# Shaping a minibinder for a fungal HAD-like protein

The target is a HAD-like protein from Ascomycota, possibly a single domain of it: MAPILKKYAAILFDLDGTLIDSTNAVIAHWTRFGNEHSIDPALILATSHGRRTIDIVRQYKPELANEEHIRALEAEIPKNNAADAKELPGARNLISRLEATGCKWAIVTSGTVALAEPWVKIMAFPRPKVFVTADSVGKGKPDPEGYLLARTLLNIPEDAAVLVVEDAPAGIRAGRAAGCDVVGLLTSHTRAEVEDAKPDFVVGDLESVEFMSRDEDGGILVLVGDPKELAN

The starting design is an 83-residue minibinder: FGYEDLNKEDKKDYKLQEKLLKEVEKLYKEKNPSEEVKYIAKVAYSIIRKMKKAAKEGDYEDFSFFLKNAIKLLRYAISKLKQ

Here is the predicted structure of the unmutated complex.
């Protein structure tokens, strides 16, 4: 898509598939879970993207779907698979600039704090002041609760424009339902899958969401779109 | 600091930024710019002011950052004006 200059009061980020590539860690995790419980791992993996671990466990092993067990289960993922995750292109540069300039930003993840905080530490990302996890909400994506909570905790006026950055259809729908503009990333899903969730923008990764400046009212000026499409 | 104090890359980029700014101003007079182009140009001018403030304050890192962003937005404005 051709780039467009936008202004937002805040930018809200998903974690897995958006800021970090945790694909191999997630595959290893659900493969182990499936084998331990005699469930085909491919079946779990086909339907797990963007969903909370408790929702997935409830589907296959409801007797294990309690907060204490899920928190313990998720804590094992970064502990056992730290080498299997890496930052996604453009993620560090963008969130580091937002943090350094005092712009409002947050992480809104389907993971529990036991999963999400270790990932942020392992990647050496700046920790956002607002960090919404599965522990923070009663309903997971595609419900907008997490993104709405982040807006509230960041003190964002109701009529202010907010950008959500997501890779999964459920998260894209959550961002839209929260009244935000949504950038869909092509980091973990096909273009057709991402576009079906109707994001406002579709880009390959966060190298196509460029921080330009913080304006005088604290607004975040970003250029969204593929810079190569200017070259014609 | 001033132009002569810049490294080689920033000297080249500064000249480019000046050229692009003149081109935007020329096309602005020749075309009927859209509201989008007007906004892009407004933001580019604001970034150039921040670039100049960084130079006055001796902040080479912020100068280079704003210089590169100004170039990107000026190129974007020119591309839109030529459509």
């Amino acid at each position: 898509m051709a780039p467009i200059l936008k202004k937002y009061a805040a930018i809200l980020f998903d974690l897995d598939g958006t800021l970090i590539d945790s694909t191999n860690a997630v595959i290893a995790h659900w493969t182990r879970f499936g084998n331990e419980h005699s469930i085909d791992p491919a079946l779990i993996l086909a339907t797990s993207h963007g969903r909370r671990t408790i929702d997935i466990v409830r589907q296959y092993k409801p007797e294990l779907a309690n907060e204490e067990h899920i928190r313990a289960l998720e804590a094992e993922i970064p502990k056992n698979n730290a080498a299997d995750a890496k930052e996604l292109p453009g993620a560090r540069n963008l969130i580091s600039r937002l943090e350094a300039t005092g712009c409002k930003w947050a992480i809104v993840t389907s993971g529990t704090v036991a999963l999400a905080e270790p990932w942020v530490k392992i990647m050496a990302f700046p920790r956002p002041k607002v960090f919404v996890t599965a522990d923070s909400v009663g309903k997971g994506k595609p419900d907008p609760e997490g993104y709405l909570l982040a807006r509230t905790l960041l003190n964002i006026p109701e009529d202010a424009a907010v950008l959500v950055v997501e890779d999964a259809p459920a998260g894209i729908r959550a961002g839209r339902a929260a009244g935000c503009d949504v950038v869909g990333l092509l980091t973990s899903h096909t273009r057709a899958e991402v576009e079906d969730a109707k994001p406002d923008f579709v880009v390959g990764d966060l190298e196509s969401v460029e921080f330009m400046s913080r304006d005088e009212d604290g607004g975040i000026l970003v250029l969204v779109g593929d810079p190569k499409e200017l070259a014609n | 600091f001033g132009y002569e104090d810049l490294n080689k890359e920033d000297k080249k980029d500064y000249k480019l930024q000046e050229k692009l700014l003149k081109e935007v101003e020329k096309l602005y007079k020749e075309k009927n710019p859209s509201e989008e182009v007007k906004y892009i140009a407004k933001v580019a001018y604001s970034i150039i002011r921040k670039m100049k403030k960084a130079a006055k304050e001796g902040d080479y890192e912020d100068f280079s950052f704003f210089l590169k962003n100004a170039i990107k937005l000026l190129r974007y404005a020119i591309s839109k004006l030529k459509q």

The site centres on target strands carrying L5, E210 to R214, L221 and L223, with P3 in a loop and R97 and L230 in helices. The binder meets it with its second and third helices. Every structure and outcome here comes from prediction, with no affinity measured. Each round changes the binder and compares it with the parent sequence, the best design so far.

## Round 1

Problem: What happens with K50→D in helix 2 and N69→V in helix 3?

Solution: The variant ranks lower and has no reliable pose. In the parent sequence, K50 and N69 hydrogen-bond to the backbone of target R214 and M212, respectively. Valine's side chain cannot form such a bond, a plausible cost, though neither change is tested alone.

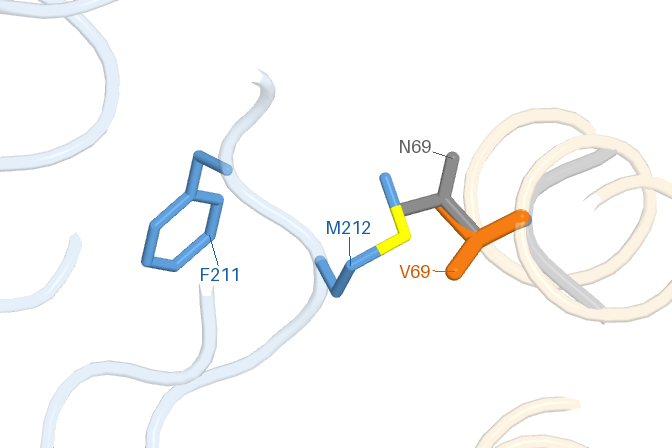
N69→V is overlaid on the parent pose near target F211 and M212, with the old side chain gray, the new one orange and target residues blue. Dashes in these pictures mark polar contacts in a single prediction; the text counts only contacts that most of the models share.

## Round 2

Problem: How do F66→V and K72→Y, both in helix 3, fare?

Solution: They come out behind in the prediction, with placement uncertain. F66 only grazes target M212 and S213, while K72 forms a salt bridge with target E210. Tyrosine lacks the charge for that pairing, but the smaller valine may also contribute.

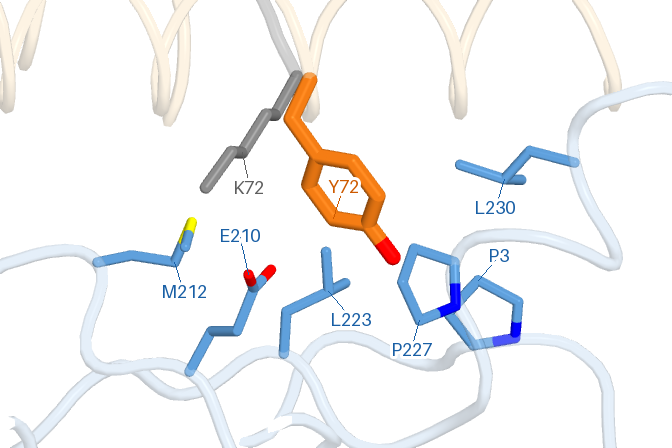
K72→Y is overlaid on the parent pose near target E210, M212 and L223.

## Round 3

Problem: What does L73→P do in helix 3?

Solution: It is predicted to be damaging, and no dependable pose emerges. L73 rests against target M212. Proline offers less hydrophobic reach and lacks the backbone NH a helix needs, so both packing and helix shape probably suffer.

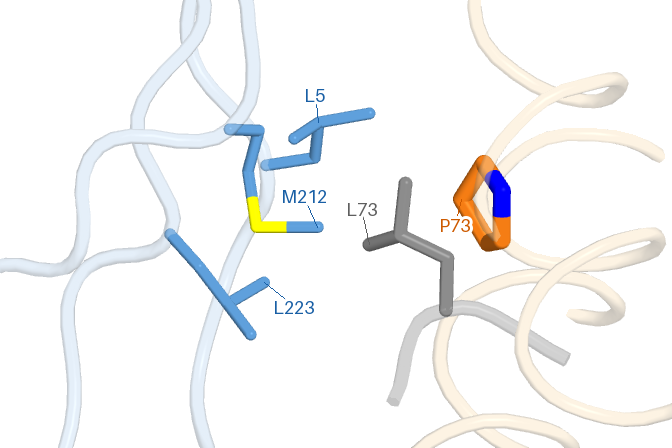
L73→P is shown with target L5, M212 and L223.

## Round 4

Problem: What follows from N69→E and S79→V in helix 3?

Solution: The pair is inferior by the score, leaving the binder's position unresolved. S79 has no steady target contact, so suspicion falls on N69. Glutamate is longer than asparagine and cannot donate a side-chain hydrogen bond, which may spoil the fit to the backbone of target M212.

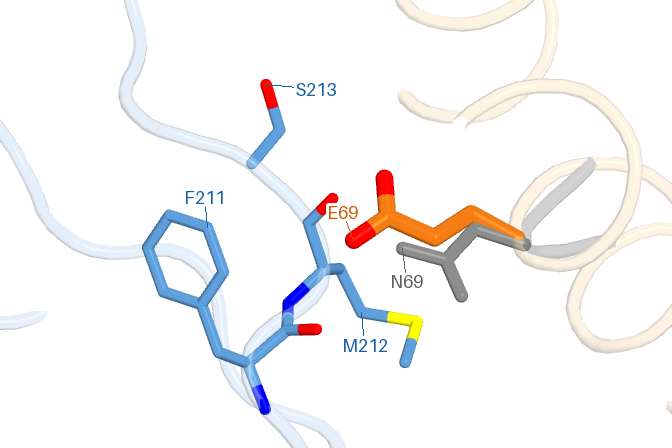
N69→E is overlaid on the parent pose beside target F211, M212 and S213.

## Round 5

Problem: How does helix 2 respond to E36→M and Y39→V?

Solution: The changes are predicted to destabilize the complex, and the model settles on no clear pose. Y39 lies against target L5, while E36 makes no lasting contact. Both new residues are hydrophobic, and valine is a poor helix former, but the cause remains open.

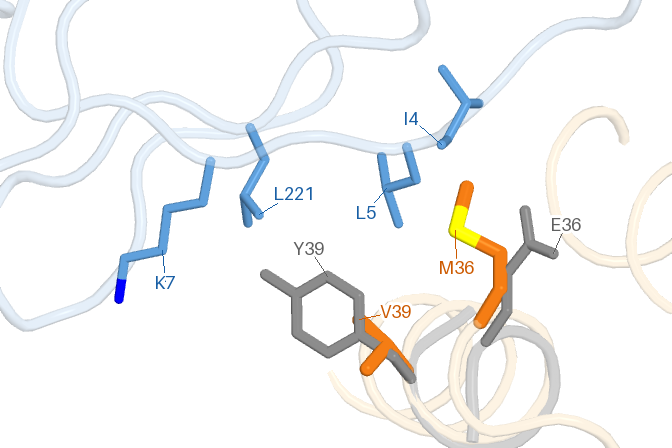
Y39→V and E36→M are overlaid on the parent pose near target L5, K7 and L221.

## Round 6

Problem: What comes of K50→R with Y76→E?

Solution: This variant ranks lower, without a trustworthy pose. Arginine keeps the charge at position 50. Y76, in helix 3, hydrogen-bonds to the backbone of target P3 and covers target I4, L223 and L230. Putting an acid on that hydrophobic patch is the likelier problem.

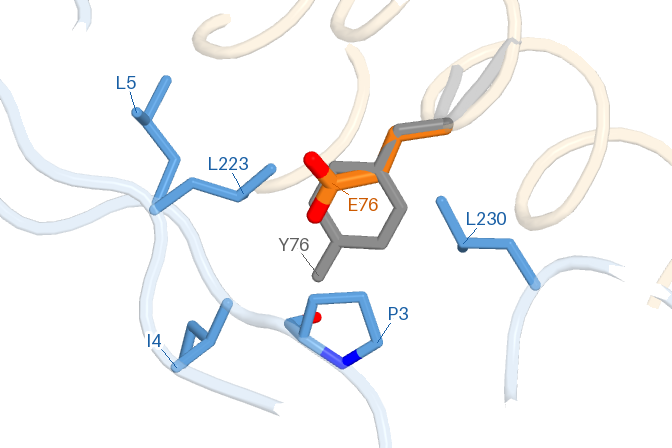
Y76→E is overlaid on the parent pose among target P3, I4, L223 and L230.

## Round 7

Problem: How do E36→V and L73→V compare with the parent sequence?

Solution: They come out behind, and the predicted placement is unreliable. Valine may be too short to reproduce L73's contact with target M212. E36 has no steady contact to lose, although two added valines could weaken the helices.

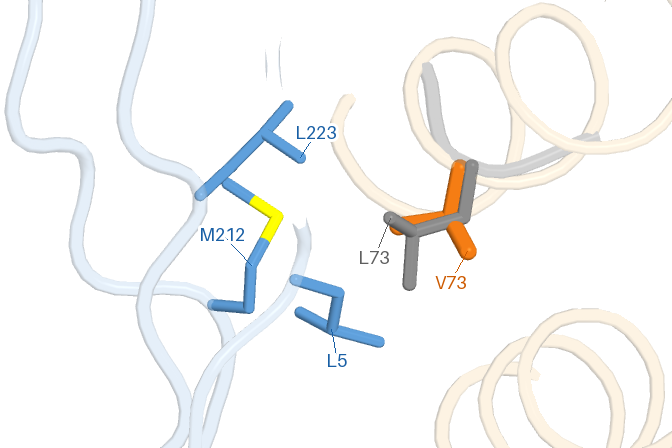
L73→V is overlaid on the parent pose near target L5, M212 and L223.

## Round 8

Problem: What does Y39→E do on its own?

Solution: It is superior by the score and becomes the parent sequence. Tyrosine's packing against target L5 disappears, and glutamate finds no steady partner, so the contacts do not explain the gain. Losing that packing is therefore unlikely to account for round 5 by itself.

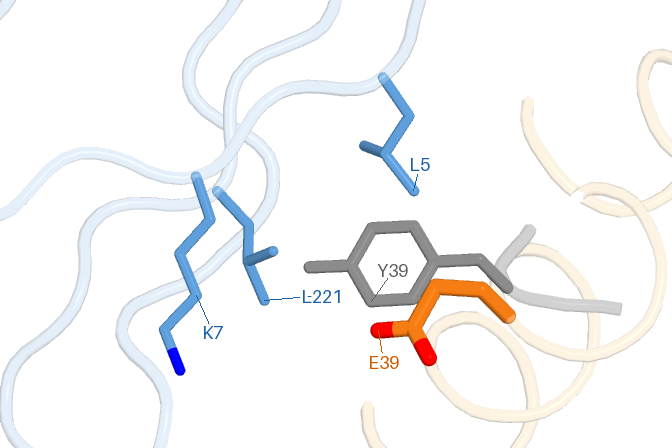
Y39→E is shown with target L5, K7 and L221.

## Round 9

Problem: What is the effect of E39→F together with S79→M?

Solution: They are predicted to stabilize the complex, and both carry forward. F39 lies against target L5 and L221, where glutamate had no steady contact. M79 packs against target L230, which serine only brushed. Binder L73 also gains target L5, and binder Y76 gains target I4. Broader hydrophobic coverage probably helps, though the credit cannot be divided.

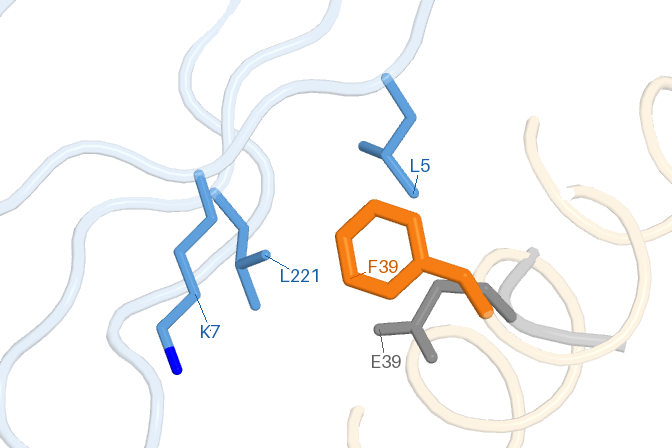
E39→F is shown with target L5, K7 and L221.

## Round 10

Problem: What does adding a hydroxyl through F66→Y do?

Solution: The variant ranks higher and is the new parent sequence. Phenylalanine only skims target M212 and S213, whereas tyrosine settles against S213. Its longer, polar-tipped side chain may suit this polar strand residue, even as binder Y76 loses contact with target I4.

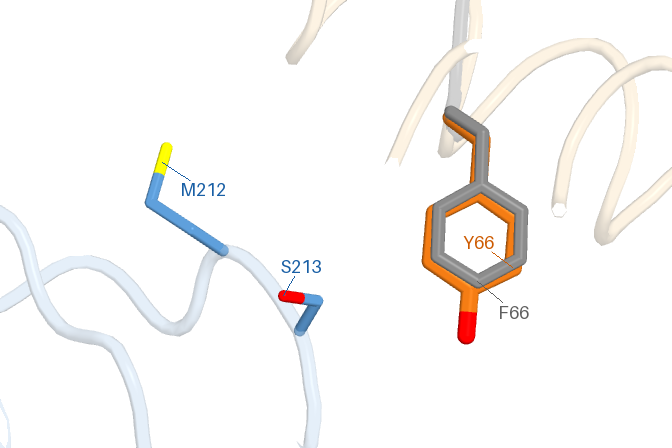
F66→Y is shown beside target M212 and S213.

## Round 11

Problem: How does R49→K in helix 2 fare?

Solution: It is predicted to be tolerated, ranking about the same, and is not kept. Both residues are positive and neither steadily contacts the target. Binder Y76 regains target I4 without an evident benefit.

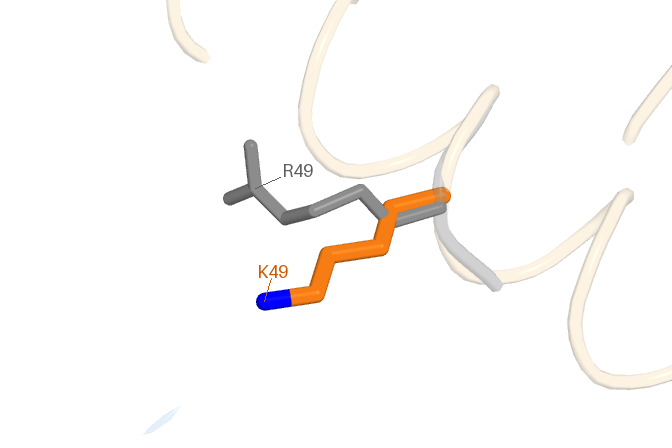
R49→K is shown with no target residue close enough to draw.

## Round 12

Problem: What happens with Y45→K in helix 2 and Y76→L in helix 3?

Solution: The pair comes out ahead in the prediction and joins the parent sequence. Position 45 has no steady contact before or after. Y76 touches target P3, L223 and L230, while leucine keeps only L230. Binder L73 picks up target L223, and binder M79 loses target L230. The smaller leucine may let helix 3 settle differently, but K45 could also contribute.

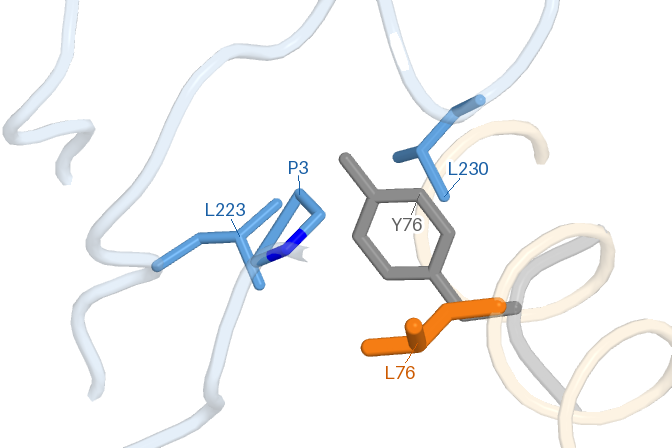
Y76→L is shown with target P3, L223 and L230.

## Round 13

Problem: What does K50→P do in helix 2?

Solution: The ranking hardly moves, and the parent sequence stays. Proline gives up lysine's packing against target S213 and its hydrogen bond to the backbone of target R214. These contacts appear dispensable here, which suggests that the companion changes mattered more in rounds 1 and 6.

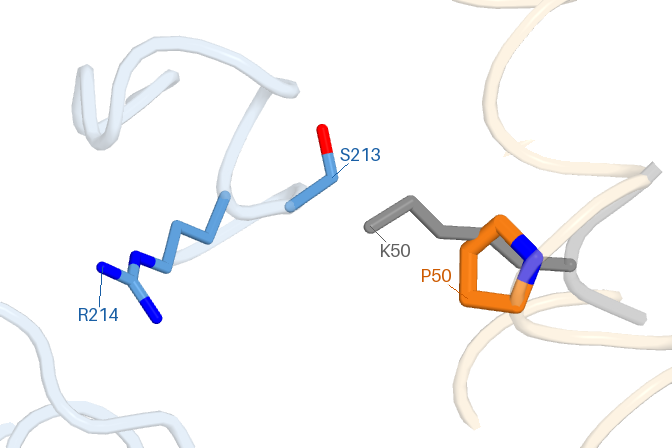
K50→P is shown beside target S213 and R214.

## Round 14

Problem: How does K80→R, late in helix 3, compare?

Solution: It is level by the score and is not adopted. Lysine just reaches target P3, while arginine hydrogen-bonds to its backbone. Binder R75 also meets target N232. These additions lie near the target's chain ends, where contacts may count for little.

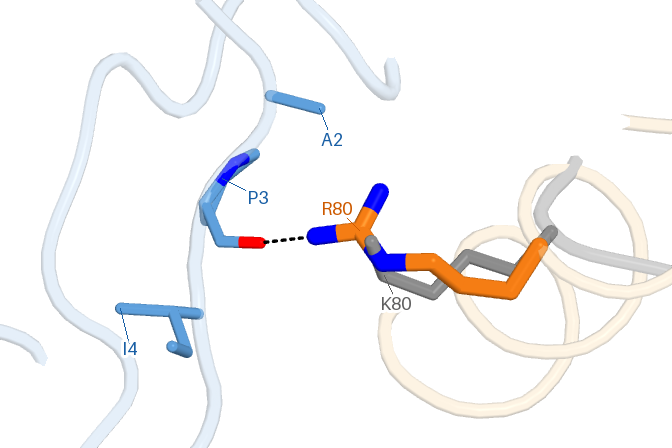
K80→R is shown with target A2, P3 and I4.

## Round 15

Problem: What results from N69→L and R75→V in helix 3?

Solution: The variant falls far behind in the prediction and has no reliable pose. N69 now hydrogen-bonds to the backbone of both target F211 and M212, while R75 only brushes target L230 and A231. Leucine resembles asparagine in size but cannot make those bonds. That probably drives the loss, although R75→V may share in it.

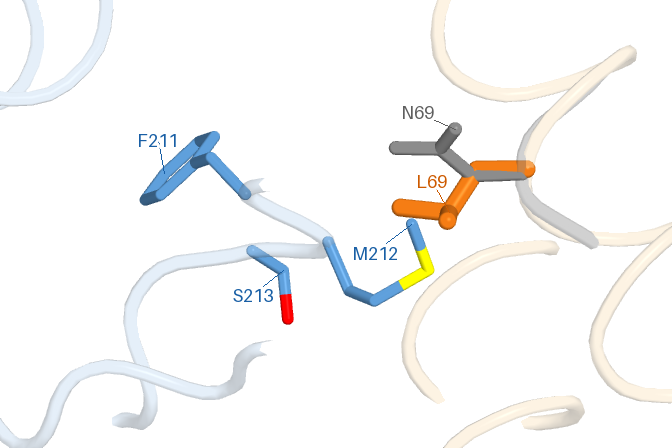
N69→L is overlaid on the parent pose beside target F211, M212 and S213.

## Round 16

Problem: What does S46→L do in helix 2?

Solution: It ranks about even and is left out. Serine has no steady contact, whereas leucine reaches target D215 and E216. Binder R49 gains a salt bridge to target E216, and binder K50 trades packing for a hydrogen bond at target S213. Acidic neighbours may offer leucine little hydrophobic reward.

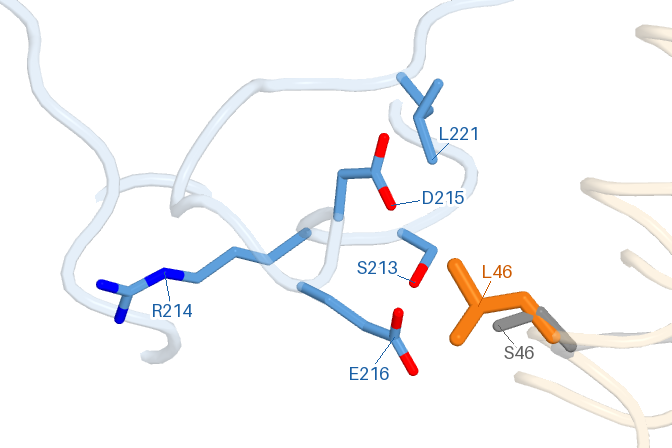
S46→L is shown with target S213, R214, D215 and E216.

## Round 17

Problem: How do L21→I in helix 1 and K80→R fare together?

Solution: They are predicted to be neutral, so neither carries forward. Position 21 makes no steady target contact with either side chain. R80 again bonds to the backbone of target P3, with no clear gain.

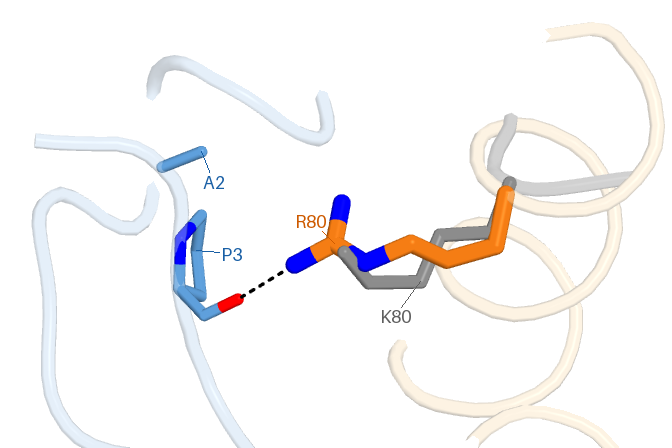
K80→R is shown beside target A2 and P3.

## Round 18

Problem: What happens when L76→W accompanies K80→R?

Solution: The result roughly ties by the score, and the parent sequence stands. Tryptophan exchanges leucine's contact with target L230 for target P3, I4, L5, L223 and P227, while R80 has no steady partner. Binder K72 gains target L223, but binder L73 loses it and binder I40 loses target L5. The large ring may redistribute packing more than improve it.

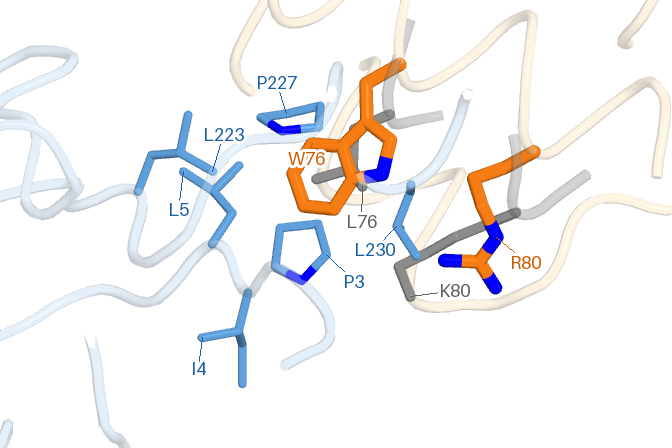
L76→W and K80→R are shown with target P3, I4, L5, L223, P227 and L230.

## The final design and what the target wants

The best design, from round 12, carries Y39→F, Y45→K, F66→Y, Y76→L and S79→M. It ranks far higher than the start, with a confidently predicted interface.

Its sequence is: FGYEDLNKEDKKDYKLQEKLLKEVEKLYKEKNPSEEVKFIAKVAKSIIRKMKKAAKEGDYEDFSFYLKNAIKLLRLAIMKLKQ

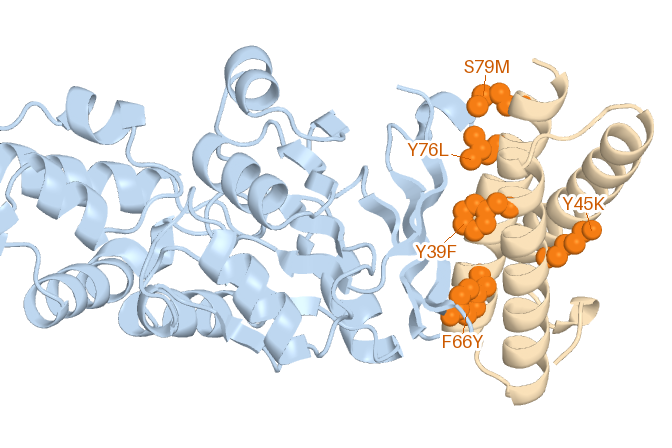
The final complex shows the target in pale blue, the binder in pale orange and the side chains that differ from the start as orange spheres.

The predictions favor hydrophobic packing around a polar anchor. Binder F39, I40 and V43 cover target L5, with F39 and V43 also reaching target L221. Binder L73 spans target L5, M212 and L223, and binder I47 meets target M212 and S213. Position 76 appears to suit a hydrophobic residue, with leucine sufficient, and tyrosine is preferred over phenylalanine at 66.

The likely anchor is binder N69, bonded to the backbone of target F211 and M212. Every variant replacing it ranks lower, though each carries a second change. Binder K72 and D62 form salt bridges with target E210 and R97, and binder F65 rests on target R97 and F211. Positions 40, 43, 47, 62 and 65 are untested.

The predictions argue against proline at binder position 73 and, less directly, against valine there, an acid at 76, or losing N69 or K72. Extra contacts from positions 46 and 80 bring no clear predicted gain.